Q: The target is 2'-5' RNA ligase from Flavobacterium: MEQYSFAICPPPYIIGQVKDMKQQLRNALGKRFGSVNSDAHVTFNVFRCDARELESRIKAVQLFCGQVGSKEIRFDGYGNYPNGAFFLSPDKDATIYIRYIMGVFHKMHAAFASKKSEDPHMSIARQLSSGELETAKELFSGVPDLVFDCDRISLRRFNHSRMQYDVVADFVFSGFRTEGEEQLSLEL

The starting minibinder is: GKEELKEFLKLILEENELYEEFLAFIKEYRRKYGRRVPLEEVLKAFLEKNKDYFYKVRRERRRQ

Here is the predicted structure of the unmutated complex.
């Protein structure tokens, strides 16, 4: 039994930019916080399974990739939750696109137990106190502009030695691009 | 119904030979009836083709 996650993992230059943001916040707070060492990603699910079930879940993600197309997406805002999460938010078009492909993904995986994500975001920090959250808001007062081609989803495995996820496989989208075409319907 | 399609999809995902057959079926079905045919329609057609096998497996699993 291992712990896994399917997530959009952005290209290295985006990971580097978010890493710089995490480091700036760590320096400003003078302490570690949740997610400080994780690479940027947009989580679709988290699950535990054995190798046999993983093979079946990989087939499900391969089917998913055949149903969705790539899109250039933009993260242009910051958000937070009352639980102390601070994150990058997608713009309106990216939100619509990511929520749509999350829906298709979850329907293809409906036979499998998972913790599902429905609200797209890229975490900068988790479990900040209210004072720490105010520091984050002051530090990140501008308008971010992170843009990348969302063309794949990655399988990640939790690495207990590093206490972080490793990307272990990539799956490239091969469906129709979303340039105004109607999406294929999947009603499972 | 929809529960039946979920069970059948799970069976496809669990069996390598059936999965490969389904991939080929998707390609041929969409070539014949349109590239934008929803996957659910293709899955229903594939279920009809494999109906006896699916119901046999489902019966055996429900007894356990």
């Amino acid at each position: 039994m291992e712990q896994y996650s399917f997530a959009i993992c952005p290209p290295p230059y985006i990971i580097g930019q978010v890493k710089d943001m995490k480091q700036q916040l760590r320096n400003a707070l003078g302490k570690r916080f949740g997610s400080v060492n994780s690479d940027a990603h947009v989580t679709f699910n988290v699950f535990r399974c054995d190798a046999r079930e993983l093979e079946s879940r990989i087939k499900a993600v391969q089917l998913f990739c055949g149903q969705v197309g790539s899109k250039e997406i933009r993260f242009d805002g910051y958000g937070n939750y009352p639980n102390g999460a601070f994150f990058l938010s997608p713009d309106k078009d990216a939100t619509i696109y990511i929520r749509y492909i999350m829906g298709v993904f979850h329907k293809m995986h409906a036979a499998f137990a998972s913790k599902k994500s429905e609200d797209p975001h890229m975490s900068i920090a988790r479990q900040l106190s209210s004072g720490e959250l105010e520091t984050a808001k002051e530090l990140f007062s501008g308008v971010p502009d992170l843009v990348f081609d969302c063309d794949r989803i990655s399988l990640r495995r939790f690495n207990h030695s590093r206490m972080q996820y490793d990307v272990v496989a990539d799956f490239v989208f091969s469906g129709f691009r979303t340039e105004g075409e109607e999406q294929l319907s999947l009603e499972l | 119904g929809k529960e039946e399609l979920k069970e059948f999809l799970k069976l496809i995902l669990e069996e390598n030979e059936l999965y490969e057959e389904f991939l080929a079926f998707i390609k041929e079905y969409r070539r014949k009836y349109g590239r934008r045919v929803p996957l659910e329609e293709v899955l229903k057609a594939f279920l009809e083709k494999n109906k006896d096998y699916f119901y046999k497996v489902r019966r055996e699993r429900r007894r356990q």

A: All the structures and binding effects here are computed, not measured.

Q: Binder E17, in helix 2, has no steady target contact. Does E17K gain or lose predicted affinity?

A: It gains, and becomes the current lead. K17 makes no steady contact either. Elsewhere, binder K2 forms a salt bridge with target E187, while binder L5 leaves target L188. Any benefit of the charge reversal seems indirect.

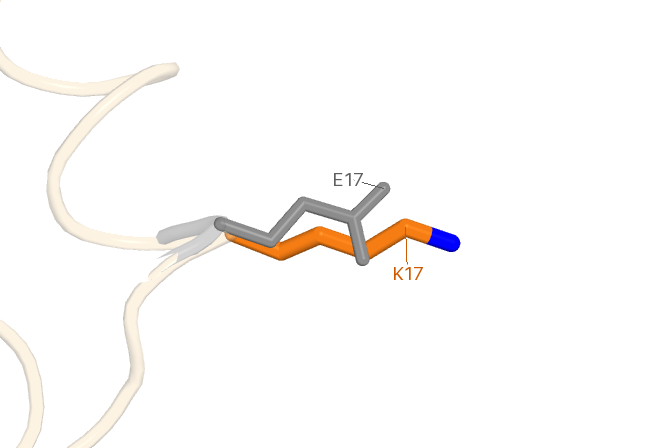
E17K, with no target residue near enough to draw; close-ups show old side chains in gray, new ones in orange and target residues in blue. Each close-up shows one of several predicted models, with close polar atoms joined by dashes; the discussion ignores those that don't recur across predictions.

Q: Binder Y19 lies against target K59 and L63 and hydrogen-bonds to Q62, while binder R35 rests on target F176. Is predicted binding preserved in Y19L/R35H?

A: No, it is greatly reduced, and no reliable bound arrangement emerges. Leucine lacks tyrosine's hydroxyl and histidine lacks arginine's reach, so either edit could be responsible.

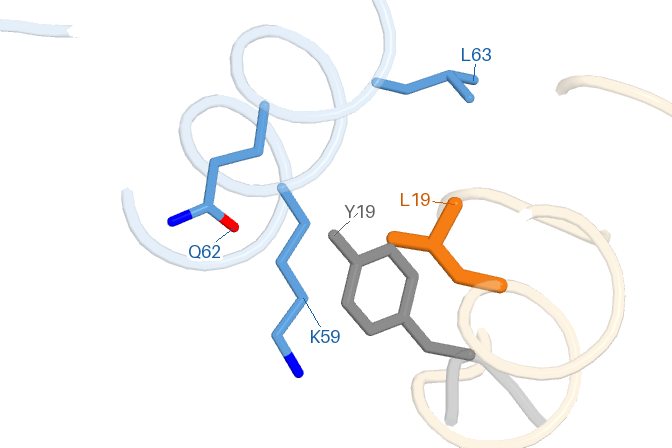
Y19L beside target K59, Q62 and L63.

Q: Binder P38, in a loop, grazes target L184 and S185. Binder L39, in helix 3, packs against target Q67, M108 and L186. With P38S/L39F, is there a predicted gain, loss or no real change?

A: A loss. S38 only brushes S185, and F39 keeps Q67 and M108 but loses L186. The ring may fit poorly, or the loop may miss proline's rigidity.

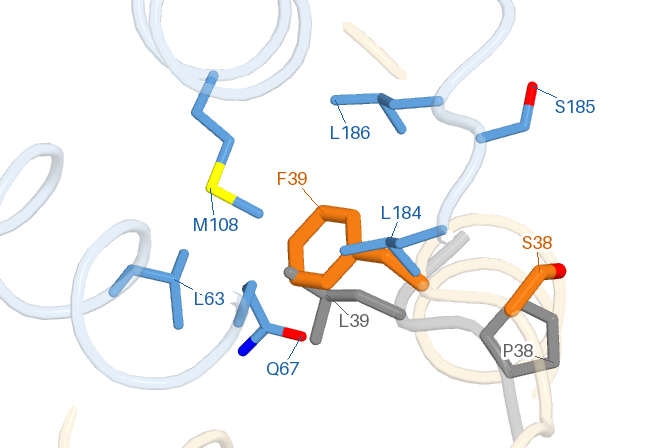
P38S/L39F with target L63, Q67, M108, L184, S185 and L186.

Q: Binder R30, in helix 2, hydrogen-bonds to target Q67. Is R30H predicted to be a poorer binder than the current lead?

A: Yes, a poorer one. H30 has no steady contact, probably because it is too short to reach Q67. Binder K2 and E40 also lose their polar links to target E187.

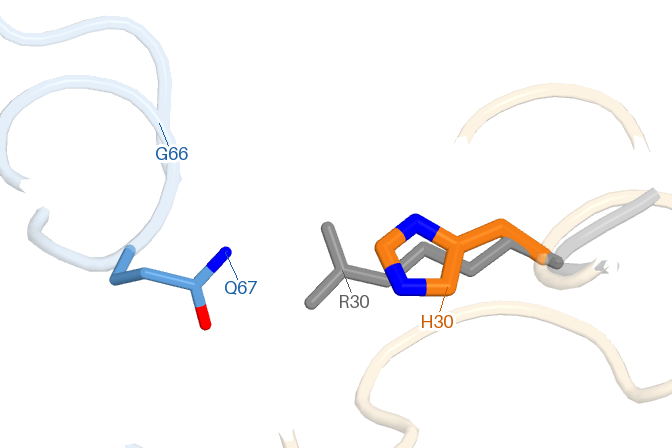
R30H near target G66 and Q67.

Q: Binder K6, in helix 1, sits against target A110 and L188. Does K6R make the modelled binder stick better?

A: No, predicted binding stays roughly where it was, so K6 remains. R6 still touches L188 and hydrogen-bonds to its backbone, but leaves A110, and binder K2 loses its salt bridge. These changes may cancel out.

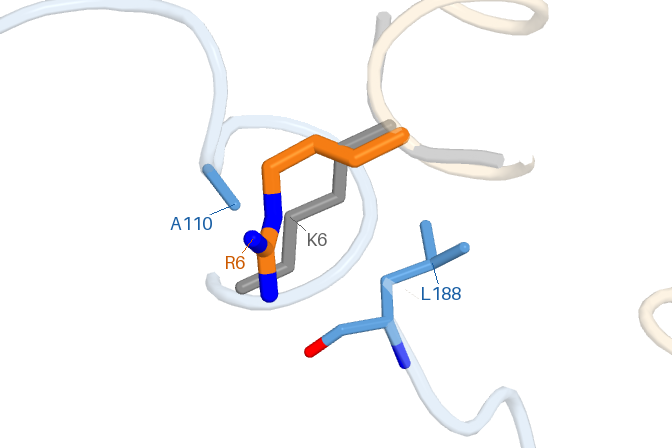
K6R beside target A110 and L188.

Q: True or false: P38F, replacing the binder proline that grazes target L184 and S185, changes predicted binding very little.

A: False; it deteriorates. F38 settles on S185 and binder L39 reaches target L188, but the binder loses K2's salt bridge, K6's contact with L188 and R30's bond to target Q67. Replacing proline may shift the loop and unsettle contacts farther away.

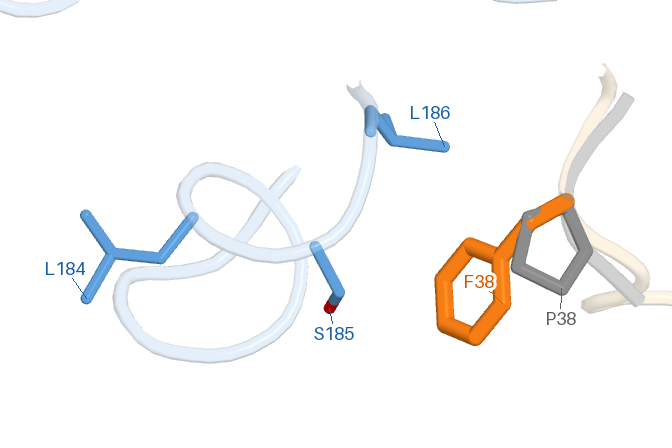
P38F with target L184, S185 and L186.

Q: Back to binder K6, against target A110 and L188. Does K6Q gain or lose predicted affinity?

A: It gains, and joins E17K in the current lead. Q6 keeps A110 and gives up L188. A shorter, neutral side chain may suit this spot better than lysine or arginine, though no new contact explains the gain.

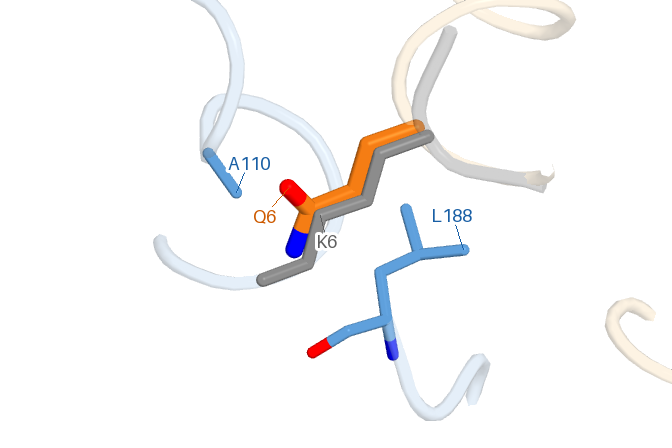
K6Q beside target A110 and L188.

Q: In the current lead, binder R36 has no steady contact, and binder L39 touches target Q67 and M108. Is predicted binding preserved in R36G/L39Y?

A: No, it is reduced. G36 skims target S185, and Y39 adds L188 to the existing partners. Glycine may loosen the loop, or tyrosine may be too bulky. Both aromatics at 39 come with a second edit, so neither can be blamed alone.

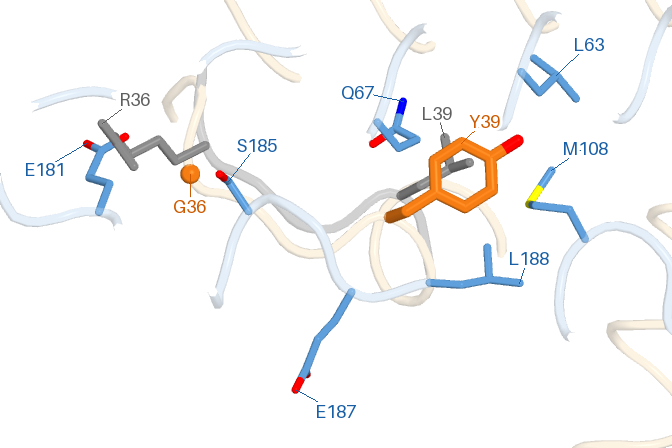
R36G/L39Y with target L63, Q67, M108, E181, S185, E187 and L188.

Q: Say we put in Y19E, replacing the binder tyrosine that meets target K59, Q62 and L63. Predicted gain, loss or no real change?

A: A large loss, leaving no dependable pose. Glutamate could in principle pair with K59, but it cannot supply a broad surface against L63. This single edit suggests the ring matters, which also fits the Y19L/R35H result.

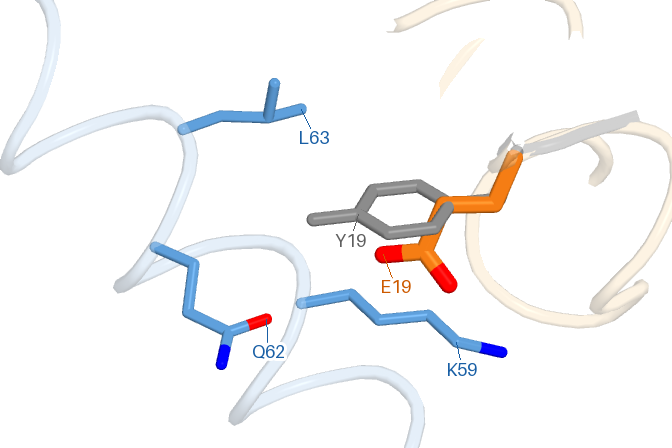
Y19E laid onto the earlier design's pose, with target K59, Q62 and L63.

Q: Binder L23, in helix 2, only just reaches target L63. Is L23K a poorer binder in the predictions?

A: Yes. K23 has the same marginal contact, so the contacts don't explain it. A charge may be unwelcome beside that hydrophobic residue, or leucine may support the binder's own fold.

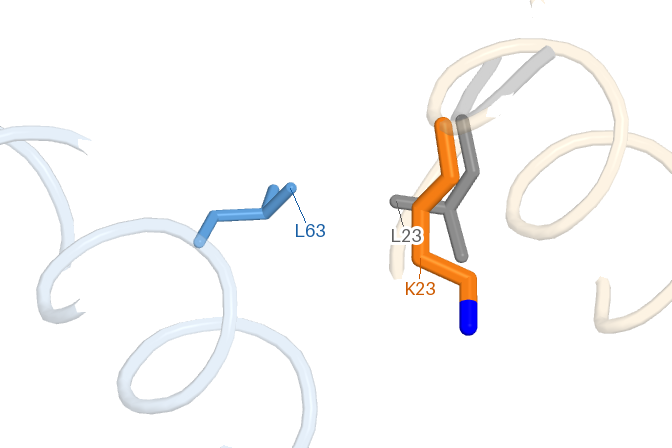
L23K near target L63.

Q: Binder L13, in helix 1, makes backbone hydrogen bonds to target S56 and K59 and packs against K59, A60 and F112. Does L13W improve predicted binding?

A: No, it makes it much worse. W13 keeps those contacts and adds packing on target S56, L63 and M108, and binder L39 gains a backbone bond to target S185. But binder Y19 loses target Q62 and L63, bonding to K59's backbone instead. Tryptophan probably crowds Y19 out of place, a cost the extra contacts don't repay.

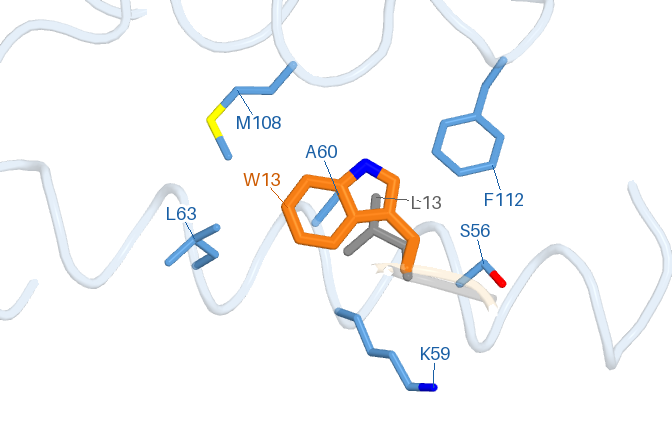
L13W among target S56, K59, A60, L63, M108 and F112.

Q: True or false: L39P, replacing the binder leucine against target Q67 and M108, changes predicted binding very little.

A: False; it deteriorates sharply, and the complex can't be modelled with confidence. Proline likely removes leucine's packing and may distort the backbone of helix 3.

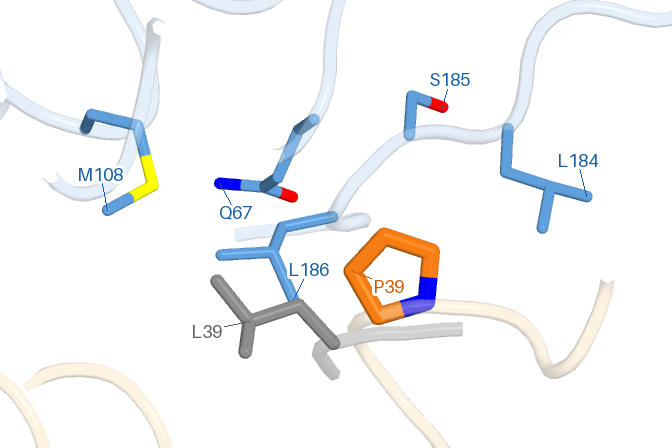
L39P with target Q67, M108, L184, S185 and L186.

Q: Binder L13 meets target S56, K59, A60 and F112, and binder E15, in a loop, brushes target K59. Does L13V/E15R gain or lose predicted affinity?

A: It gains, and both edits enter the current lead. V13 packs against all four residues, keeping the backbone bond to S56 but not the one to K59. R15 has no steady contact. Binder K10 now reaches target F112, and binder E40 bonds to the backbone of target L188. The smaller valine may let the helix settle better, but the credit can't be split between the edits.

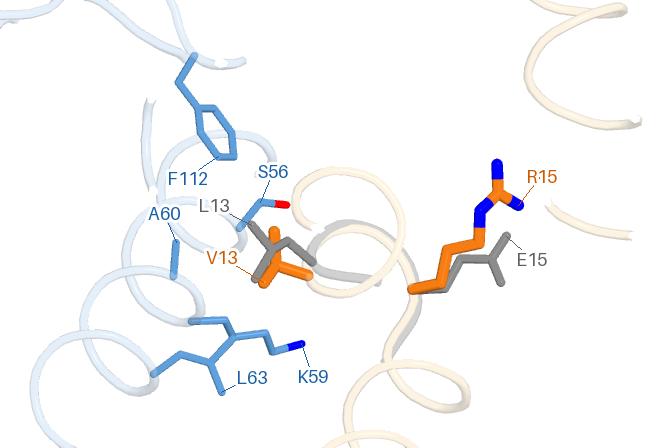
L13V/E15R with target S56, K59, A60, L63 and F112.

Q: Binder E7, in helix 1, has no steady contact, while binder V13 sits against target S56, K59, A60 and F112. Is predicted binding preserved in E7K/V13L?

A: No, it falls steeply, with no trustworthy pose. Leucine is tolerated at 13 in earlier leads, which casts suspicion on E7K, but those leads lack R15, so the cause stays open.

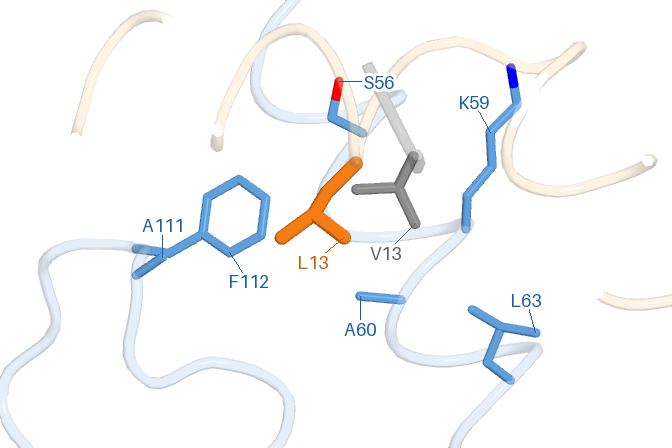
V13L laid onto the earlier design's pose, with target S56, K59, A60, L63, A111 and F112.

Q: Binder E14, in helix 1, lightly touches target S56. With E14K, is there a predicted gain, loss or no real change?

A: A large loss. K14 still grazes S56, but binder V13 loses its backbone bond to that residue, and binder E40 loses its bond to target L188. Lysine may be repelled by nearby positive charges such as target K59, shifting the binder.

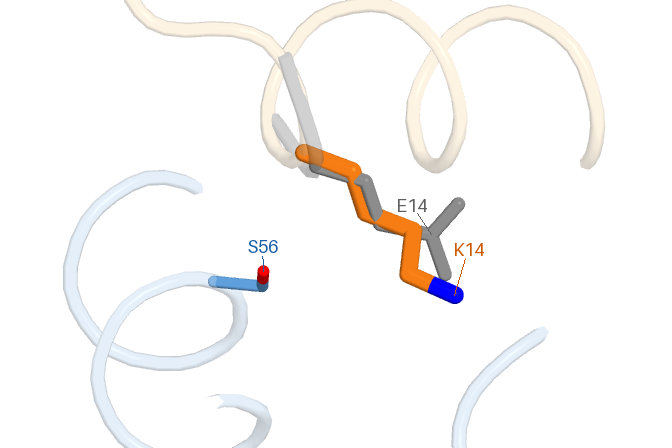
E14K near target S56.

Q: Which design is best overall?

A: The one carrying K6Q/L13V/E15R/E17K, predicted to bind far better than the start, with a confidently modelled interface: GKEELQEFLKLIVERNKLYEEFLAFIKEYRRKYGRRVPLEEVLKAFLEKNKDYFYKVRRERRRQ

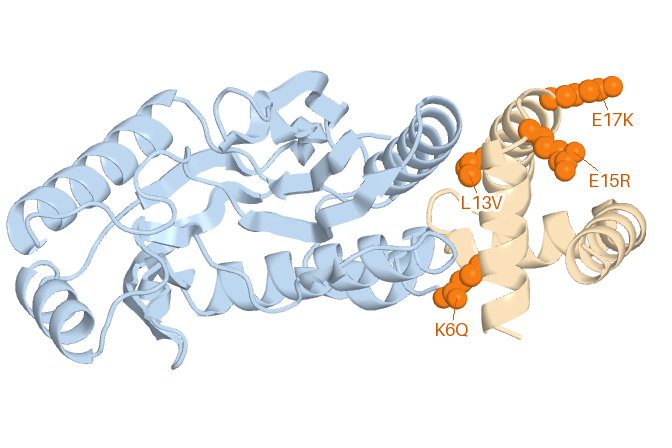
The whole final complex, with the target pale blue, the binder pale orange and side chains that differ from the start as orange spheres.

Q: What does this target want from a binder?

A: The predictions favor modest hydrophobic side chains against its helices: binder V13 on target A60 and F112, and binder L39 on target Q67 and M108. They favor tyrosine at binder 19, covering target K59 and L63 while bonding to Q62, and a long hydrogen-bond donor, arginine, at binder 30 for target Q67. Neutral glutamine does best of the residues tried at binder 6, beside target A110.

Binder L9, K10, N16, F22, R35, R36 and E40 complete the modelled interface, though none is tested alone. Binder E14, L23 and P38 are worth keeping despite their faint contacts.

The predictions disfavor tryptophan at binder 13, loss of the ring at 19, proline at 39 and, less certainly, aromatics at 39. Added positive charge depends on position: it is favored at binder 17 and accepted at 15 alongside V13, but disfavored at 14, 23 and possibly 7.